Editing a nanobody against a type VI secretion system-associated protein

The target is a type VI secretion system-associated protein: MKRLILALVIGASFSANAGVEKVGSWITKSETNKMTDQTDFVALNTSPDTYNKAGSTRETTLVLRCSDNKTDVYLSFSDYMGSDSPRITMRLDDGKPVKKTWGGGEGGDAAFAPQPIQFIKELAKHKKVIFGFEPYGTTMQVVEFDLSEIDKVLENLSQACKWK

The binder starts as this nanobody, numbered sequentially along its chain: QVQLQESGGGLVQPGGSLRLSCAASGRTISGSDASWFRQAPGKEREFVAVAYGTGGSTFYADSVQGRFTVSRDDAKNTVYLQMNSLKPEDTAVYYCAIRRDMLSISGGYYWGQGTQVTVSA

Folding the sequences together gives this model.
Amino acid sequence: MKRLILALVIGASFSANAGVEKVGSWITKSETNKMTDQTDFVALNTSPDTYNKAGSTRETTLVLRCSDNKTDVYLSFSDYMGSDSPRITMRLDDGKPVKKTWGGGEGGDAAFAPQPIQFIKELAKHKKVIFGFEPYGTTMQVVEFDLSEIDKVLENLSQACKWK
Amino acid sequence: QVQLQESGGGLVQPGGSLRLSCAASGRTISGSDASWFRQAPGKEREFVAVAYGTGGSTFYADSVQGRFTVSRDDAKNTVYLQMNSLKPEDTAVYYCAIRRDMLSISGGYYWGQGTQVTVSA
Repeated sequence: MKRLILALVIGASFSANAGVEKVGSWITKSETNKMTDQTDFVALNTSPDTYNKAGSTRETTLVLRCSDNKTDVYLSFSDYMGSDSPRITMRLDDGKPVKKTWGGGEGGDAAFAPQPIQFIKELAKHKKVIFGFEPYGTTMQVVEFDLSEIDKVLENLSQACKWK
Repeated sequence: QVQLQESGGGLVQPGGSLRLSCAASGRTISGSDASWFRQAPGKEREFVAVAYGTGGSTFYADSVQGRFTVSRDDAKNTVYLQMNSLKPEDTAVYYCAIRRDMLSISGGYYWGQGTQVTVSA
């Protein structure tokens, strides 16, 4: 009764404030930069597949981002991948696995797709994507992403970064 | 804004020890992975150790396993690196890094300015 009024309202308010929304398996954030008059946009899809490393549960997130008119698509591994460019295996739906080498991130925990707009448009034709990767000091890990409602995410992303 | 300040570097003889500290301000490190990286002259920045933000666990590069210990004190917003049995090949600038929030548009890490560690006879 008394606790219901305040705690539930505040606690349930994951706020569309600051442009945060849930769209299927995606959590999205949108923000207009008053210095550049550009809309920045990020969409996060965190796989339900996890792995354990040294007693810590590690999550993998597929990120679609528009920042300062630059489109990026990357995997955030939440784990160090090594000093070399990340090697990944990718599978779209039930298709054939394909080996790829993507660009590394500044802390060695991300892999950036080389042609992000082309890649996003390819993802939009599919229901799921599976990635295989080998974090530093571990064996191959495999994670799946549900691409449901990516069309809605892509609409916002392409508007933010002004491409079709 | 978010700042990371390393301290505790210096000159030490082989076999010696140093304790690095990284004080964070502008946000809590709680829940974020806190890492140490190093860069020797003419080399790319390389991973040293991580104190994971959840579960209390740590992980180390092979080159430092058993000699270095990373720890964190979230109440003091500080990360530490205890370096024992130091070798000349440990000579580098050491950087503290804290992973940014996943919803941050910029992504990536916050980086400190670095502290020099020199291991010389």

All structures and outcomes here come from computational prediction, so real binding may differ.

The first mutant is Asp33Leu/Ser106Val/Tyr109Arg. In the starting binder, Asp33 forms a salt bridge with target Arg58, Ser106 makes a backbone hydrogen bond to target Arg65, and Tyr109 lies against target Glu106, Gly107 and Asp109. Computed binding goes down sharply. The mutant cannot be placed reliably on the target, so no single edit can be blamed, and the starting sequence remains the working design.

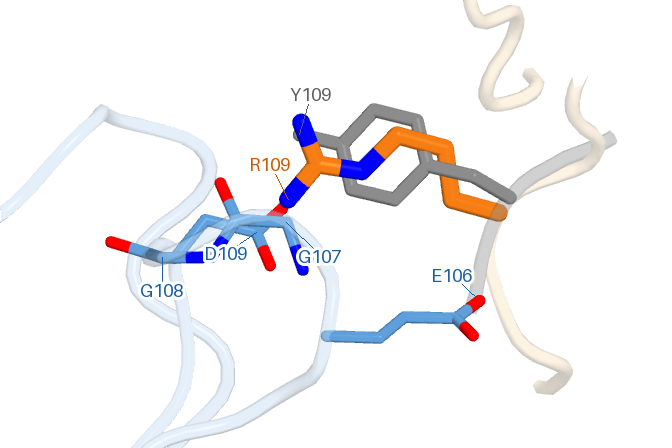
Tyr109Arg is overlaid on the starting pose near target Glu106 and Asp109, with the old side chain gray, the new one orange and target residues blue. Dashes in these pictures mark polar contacts in a single prediction; the text follows the consensus of the predictions, so the two can differ.

Next, Asp33Leu alone removes the charge that pairs with target Arg58. The result is a predicted loss. Leucine rests against target Asp109 instead, and binder Asp62 and Tyr109 lose backbone hydrogen bonds. A hydrophobic side chain probably suits this charged patch poorly.

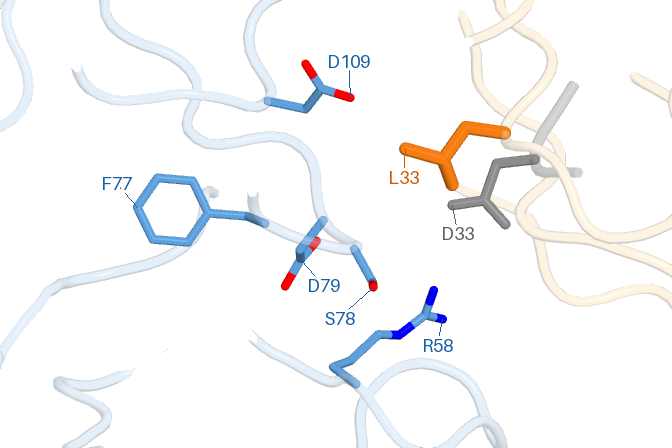
Asp33Leu is shown with target Arg58, Asp79 and Asp109.

Thr54Asp/Arg99Lys/Tyr109His alters a threonine whose backbone bonds to target Ser56, an arginine that engages target Ser76 and Asp109, and the tyrosine on the target's Glu106 loop. This mutant outperforms in silico and becomes the working design. Binder Asp54 hydrogen-bonds to target Ser56 and the Thr57 backbone, and forms a salt bridge with target Arg58. Binder Lys99 and His109 both keep hold of target Asp109. The added charge pairing may help, though the edits are not tested separately.

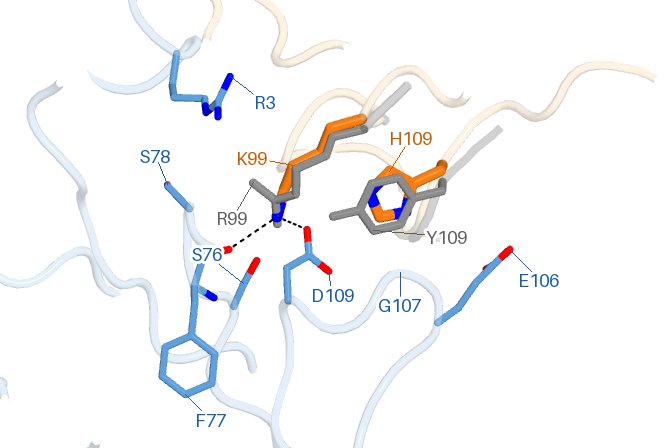
Tyr109His and Arg99Lys appear with target Ser76, Phe77, Gly107 and Asp109.

Asp101Ile changes a residue in CDR3, the third binding loop, that has no lasting contact with the target. The mutant is a poorer predicted binder and is set aside. Isoleucine finds no steady partner either, and the contacts do not explain the loss.

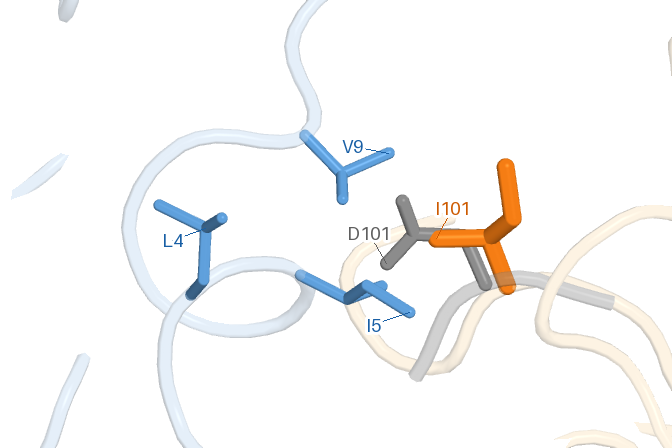
Asp101Ile is shown with target Leu4, Ile5 and Val9.

Gly107Tyr puts a large ring where the binder only grazes target Arg65. Computed binding is essentially unchanged, so glycine stays. The tyrosine lies against target residues including Tyr74 and Phe112 and adds hydrogen bonds, but binder Met102 and Ile105 give up some packing. The gains and losses may cancel, a reminder to inspect an edit's neighbors too.

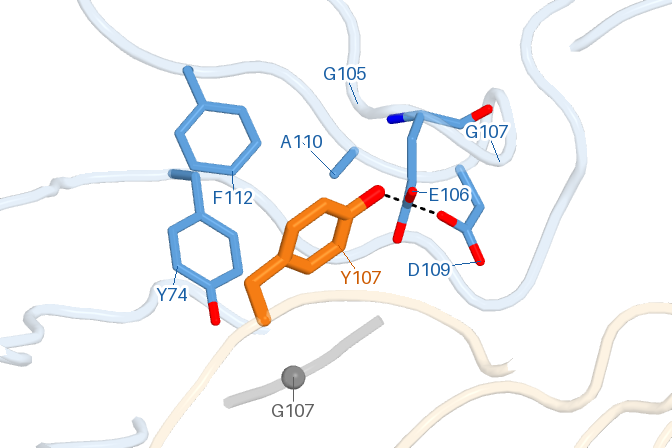
Gly107Tyr is drawn among target Tyr74, Glu106, Asp109 and Phe112.

Leu103Val shortens a CDR3 side chain that touches target Leu8, Lys29 and Leu44. This mutant is expected to be a weaker binder, and leucine is retained. Valine reaches only target Leu44, which suggests that the position needs leucine's length.

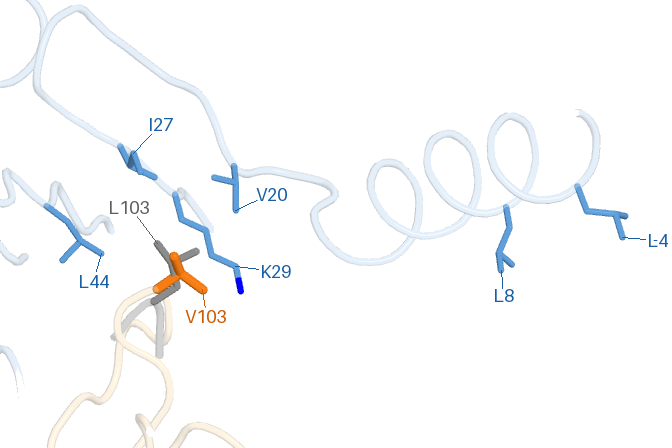
Leu103Val appears with target Leu8, Lys29 and Leu44.

Next door, Met102Leu replaces a methionine nestled against target Leu44, Thr61 and Ser76. Computed binding goes up, and the edit joins the working design. Leucine touches the same residues, while binder Ile105 gains contact with target Arg65. A branched, less flexible side chain may fit this strand surface at a smaller cost in lost motion.

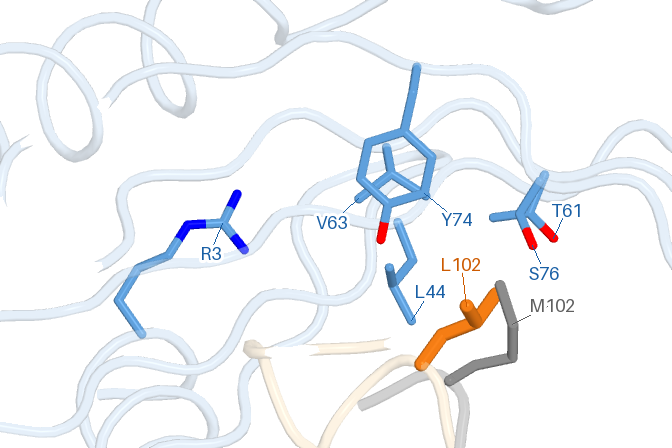
Met102Leu is shown with target Leu44, Thr61 and Ser76.

In Ile29Leu/Asp54Val/His109Leu, the original Ile29 has no stable partner, Asp54 hydrogen-bonds to target Ser56 and Thr57, and His109 to target Asp109. The mutant underperforms in silico and is dropped. Binder Val54 makes only a backbone bond to target Ser56, Leu109 hardly meets the target, and Leu29 remains unengaged. Losing side chains that can hydrogen-bond is the likely cost.

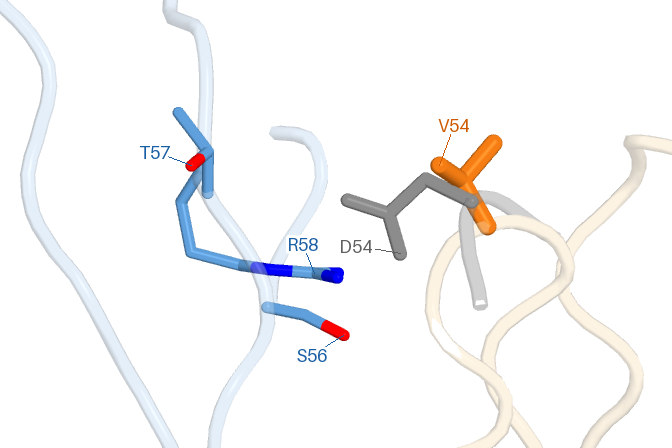
Asp54Val is drawn beside target Ser56, Thr57 and Arg58.

Asp54Ser/Leu103Phe/Ile105Val changes the same aspartate, the leucine on target Lys29 and Leu44, and an isoleucine whose target neighbors include Glu31, Asp40, Val42 and Arg65. A predicted loss follows, leaving the working design as it is. Binder Phe103 additionally reaches target Ile27, but Ser54 loses the aspartate's hydrogen bonds, and Val105 packs only against target Asp40, with a backbone bond to target Ser67. The shortened side chains may cost more than the ring adds.

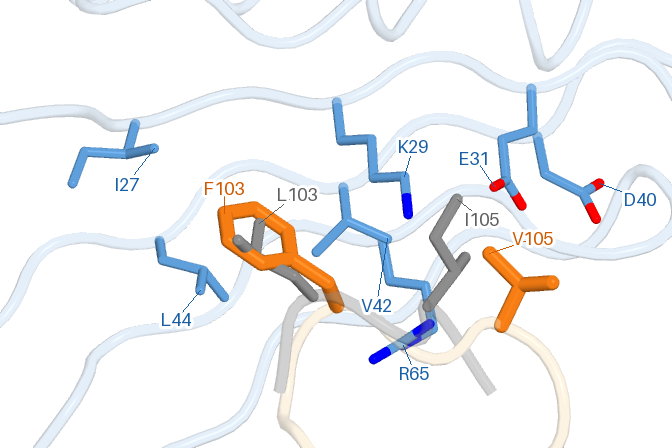
Ile105Val and Leu103Phe appear with target Ile27, Lys29, Asp40 and Leu44.

Asp54Thr/Lys99Tyr/His109Arg again replaces the partner of target Ser56, along with the lysine and histidine that engage target Asp109. Computed binding goes down, and none of these edits is kept. Binder Arg109 forms a salt bridge with target Asp109, while binder Thr54 and Tyr99 make only glancing contact. The relocated charge pair apparently cannot make up for the lost bonds.

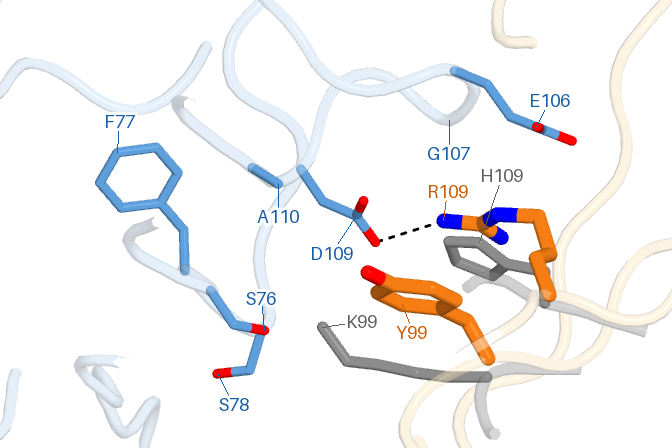
Lys99Tyr and His109Arg are shown with target Ser76, Glu106 and Asp109.

Tyr52Leu removes a CDR2 ring that rests on target Ser56 and Arg58. The mutant is a poorer predicted binder, so tyrosine stays. Leucine scarcely reaches the target, binder Asp33 loses its salt bridge, and binder Asp54 and Ser57 lose hydrogen bonds to the target backbone. The ring seems to support the polar network around it.

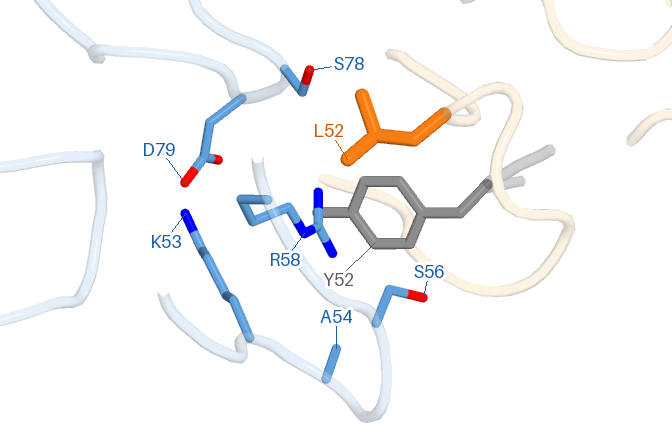
Tyr52Leu is drawn with target Ser56, Arg58 and Ser78.

Ala34Val/Gly56Asp/Gly107Pro edits two positions without steady target contact, plus the glycine that skims target Arg65 and Tyr74. It brings a predicted gain, and all three edits enter the working design. Binder Pro107 sits against target Arg65, and binder Lys99 and His109 gain hydrogen bonds to the target backbone, although Ile105 and Ser106 let go of that arginine. Proline may stiffen CDR3 in a useful shape. Binder Val34 and Asp56 still lack steady partners but could contribute indirectly.

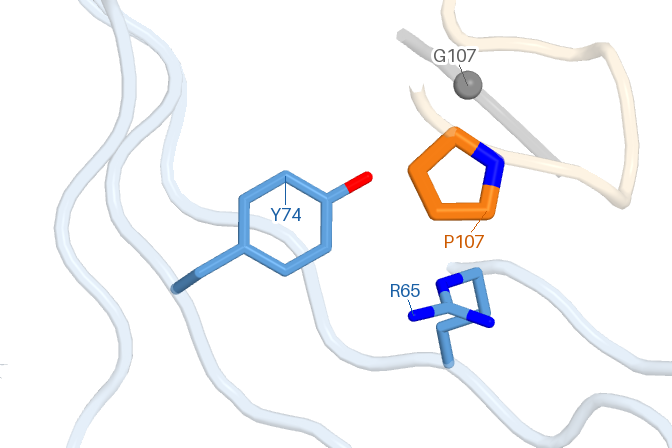
Gly107Pro appears with target Arg65 and Tyr74.

Phe59Ser/Leu102Tyr/Leu103Phe removes a ring lying on target Lys53 and Tyr136 and enlarges both leucines that meet target Leu44. This mutant is expected to be a much weaker binder and is discarded. The new aromatic residues add contacts, whereas binder Ser59 is left almost out of reach of the target. The missing ring, awkward bulk in CDR3, or both could be responsible.

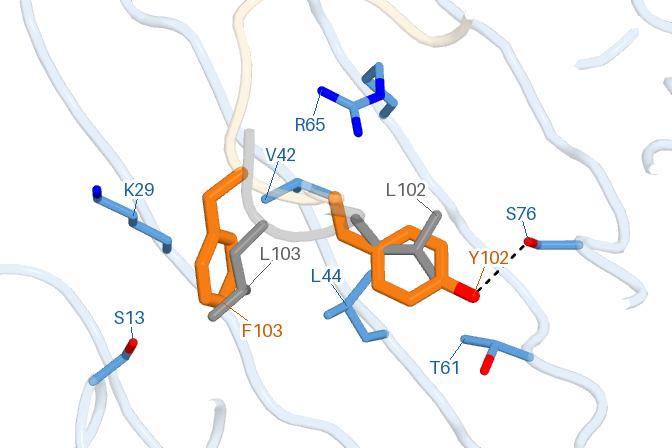
Leu102Tyr and Leu103Phe are shown with target Lys29, Val42, Leu44 and Ser76.

Tyr52His/Ser57Gly/Gly108Asp changes the ring on target Ser56 and Arg58, a serine bonded to the backbone of target Ala54, and a glycine that brushes target Glu106. The predicted loss is large, and the working design stands. Binder His52 hydrogen-bonds to target Arg58 and binder Asp108 pairs with target Arg65, but the serine's bond and the salt bridge from binder Asp33 disappear. As with Tyr52Leu, disruption around target Arg58 is a plausible cause.

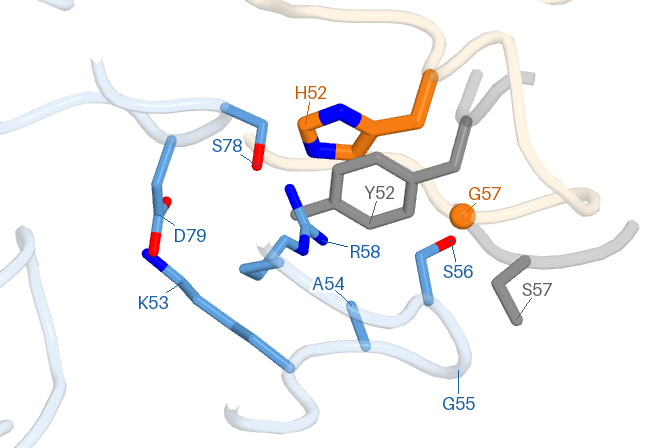
Tyr52His and Ser57Gly are drawn with target Ala54, Ser56 and Arg58.

Asp33Pro/Pro107His/His109Tyr replaces residues that engage target Arg58, Arg65 and the Glu106 loop, respectively. It underperforms in silico by a wide margin and is not adopted. Binder Pro33 has no lasting contact, His107 leans on target Tyr74 and Phe112, and the restored tyrosine keeps a hydrogen bond to target Asp109. Losing the salt bridge probably contributes, as with Asp33Leu, though the other edits may add to the damage.

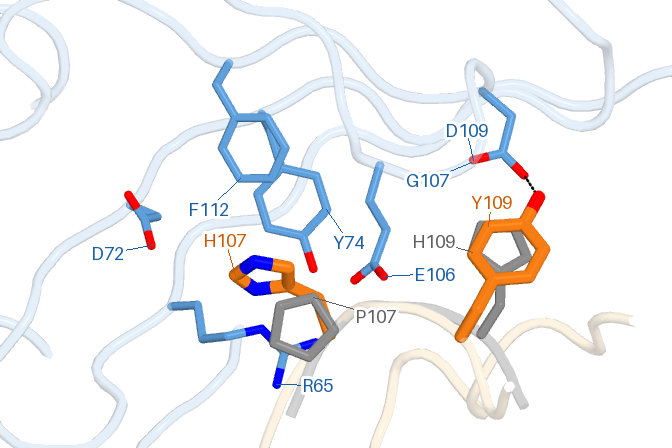
His109Tyr and Pro107His appear with target Arg65, Tyr74, Asp109 and Phe112.

The best design overall carries Ala34Val/Thr54Asp/Gly56Asp/Arg99Lys/Met102Leu/Gly107Pro/Tyr109His and is a far better predicted binder than the start. Its sequence is: QVQLQESGGGLVQPGGSLRLSCAASGRTISGSDVSWFRQAPGKEREFVAVAYGDGDSTFYADSVQGRFTVSRDDAKNTVYLQMNSLKPEDTAVYYCAIKRDLLSISPGHYWGQGTQVTVSA

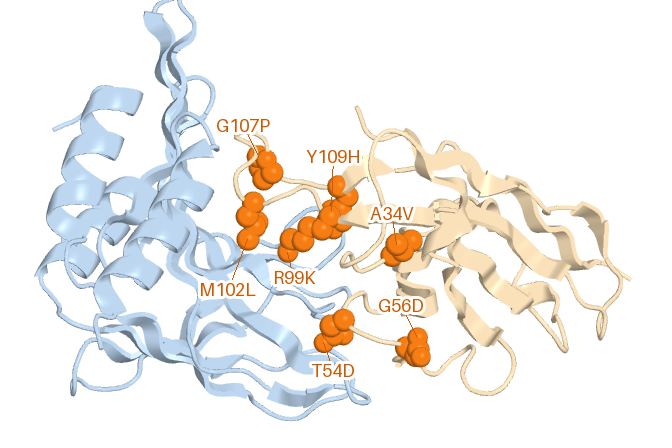
The whole final complex shows the target in pale blue and the binder in pale orange, with side chains that differ from the start as orange spheres.

Against this target, the predictions favor polar anchors supported by well-fitted packing. Around target Ser56 and Arg58, they favor aspartates at binder positions 33 and 54, with tyrosine at 52. Target Asp109 is best served by a positive charge and a hydrogen-bonding partner, here binder Lys99 and His109. The target's strands suit medium-sized aliphatic side chains, with binder Leu102 and Leu103 on target Leu44 and binder Ile105 on target Asp40. Binder Pro107 and Phe59 extend the packing, as do the unedited framework residues Phe37, Phe47 and Trp111.

Single edits argue against replacing binder Asp33 or Tyr52 with leucine, shortening Leu103, or putting isoleucine at 101. Combined edits suggest, less certainly, avoiding the loss of Asp54 or Phe59 and the addition of aromatic bulk at 102 and 103. Throughout, the predictions favor edits that preserve the polar anchors over those that add contacts at their expense.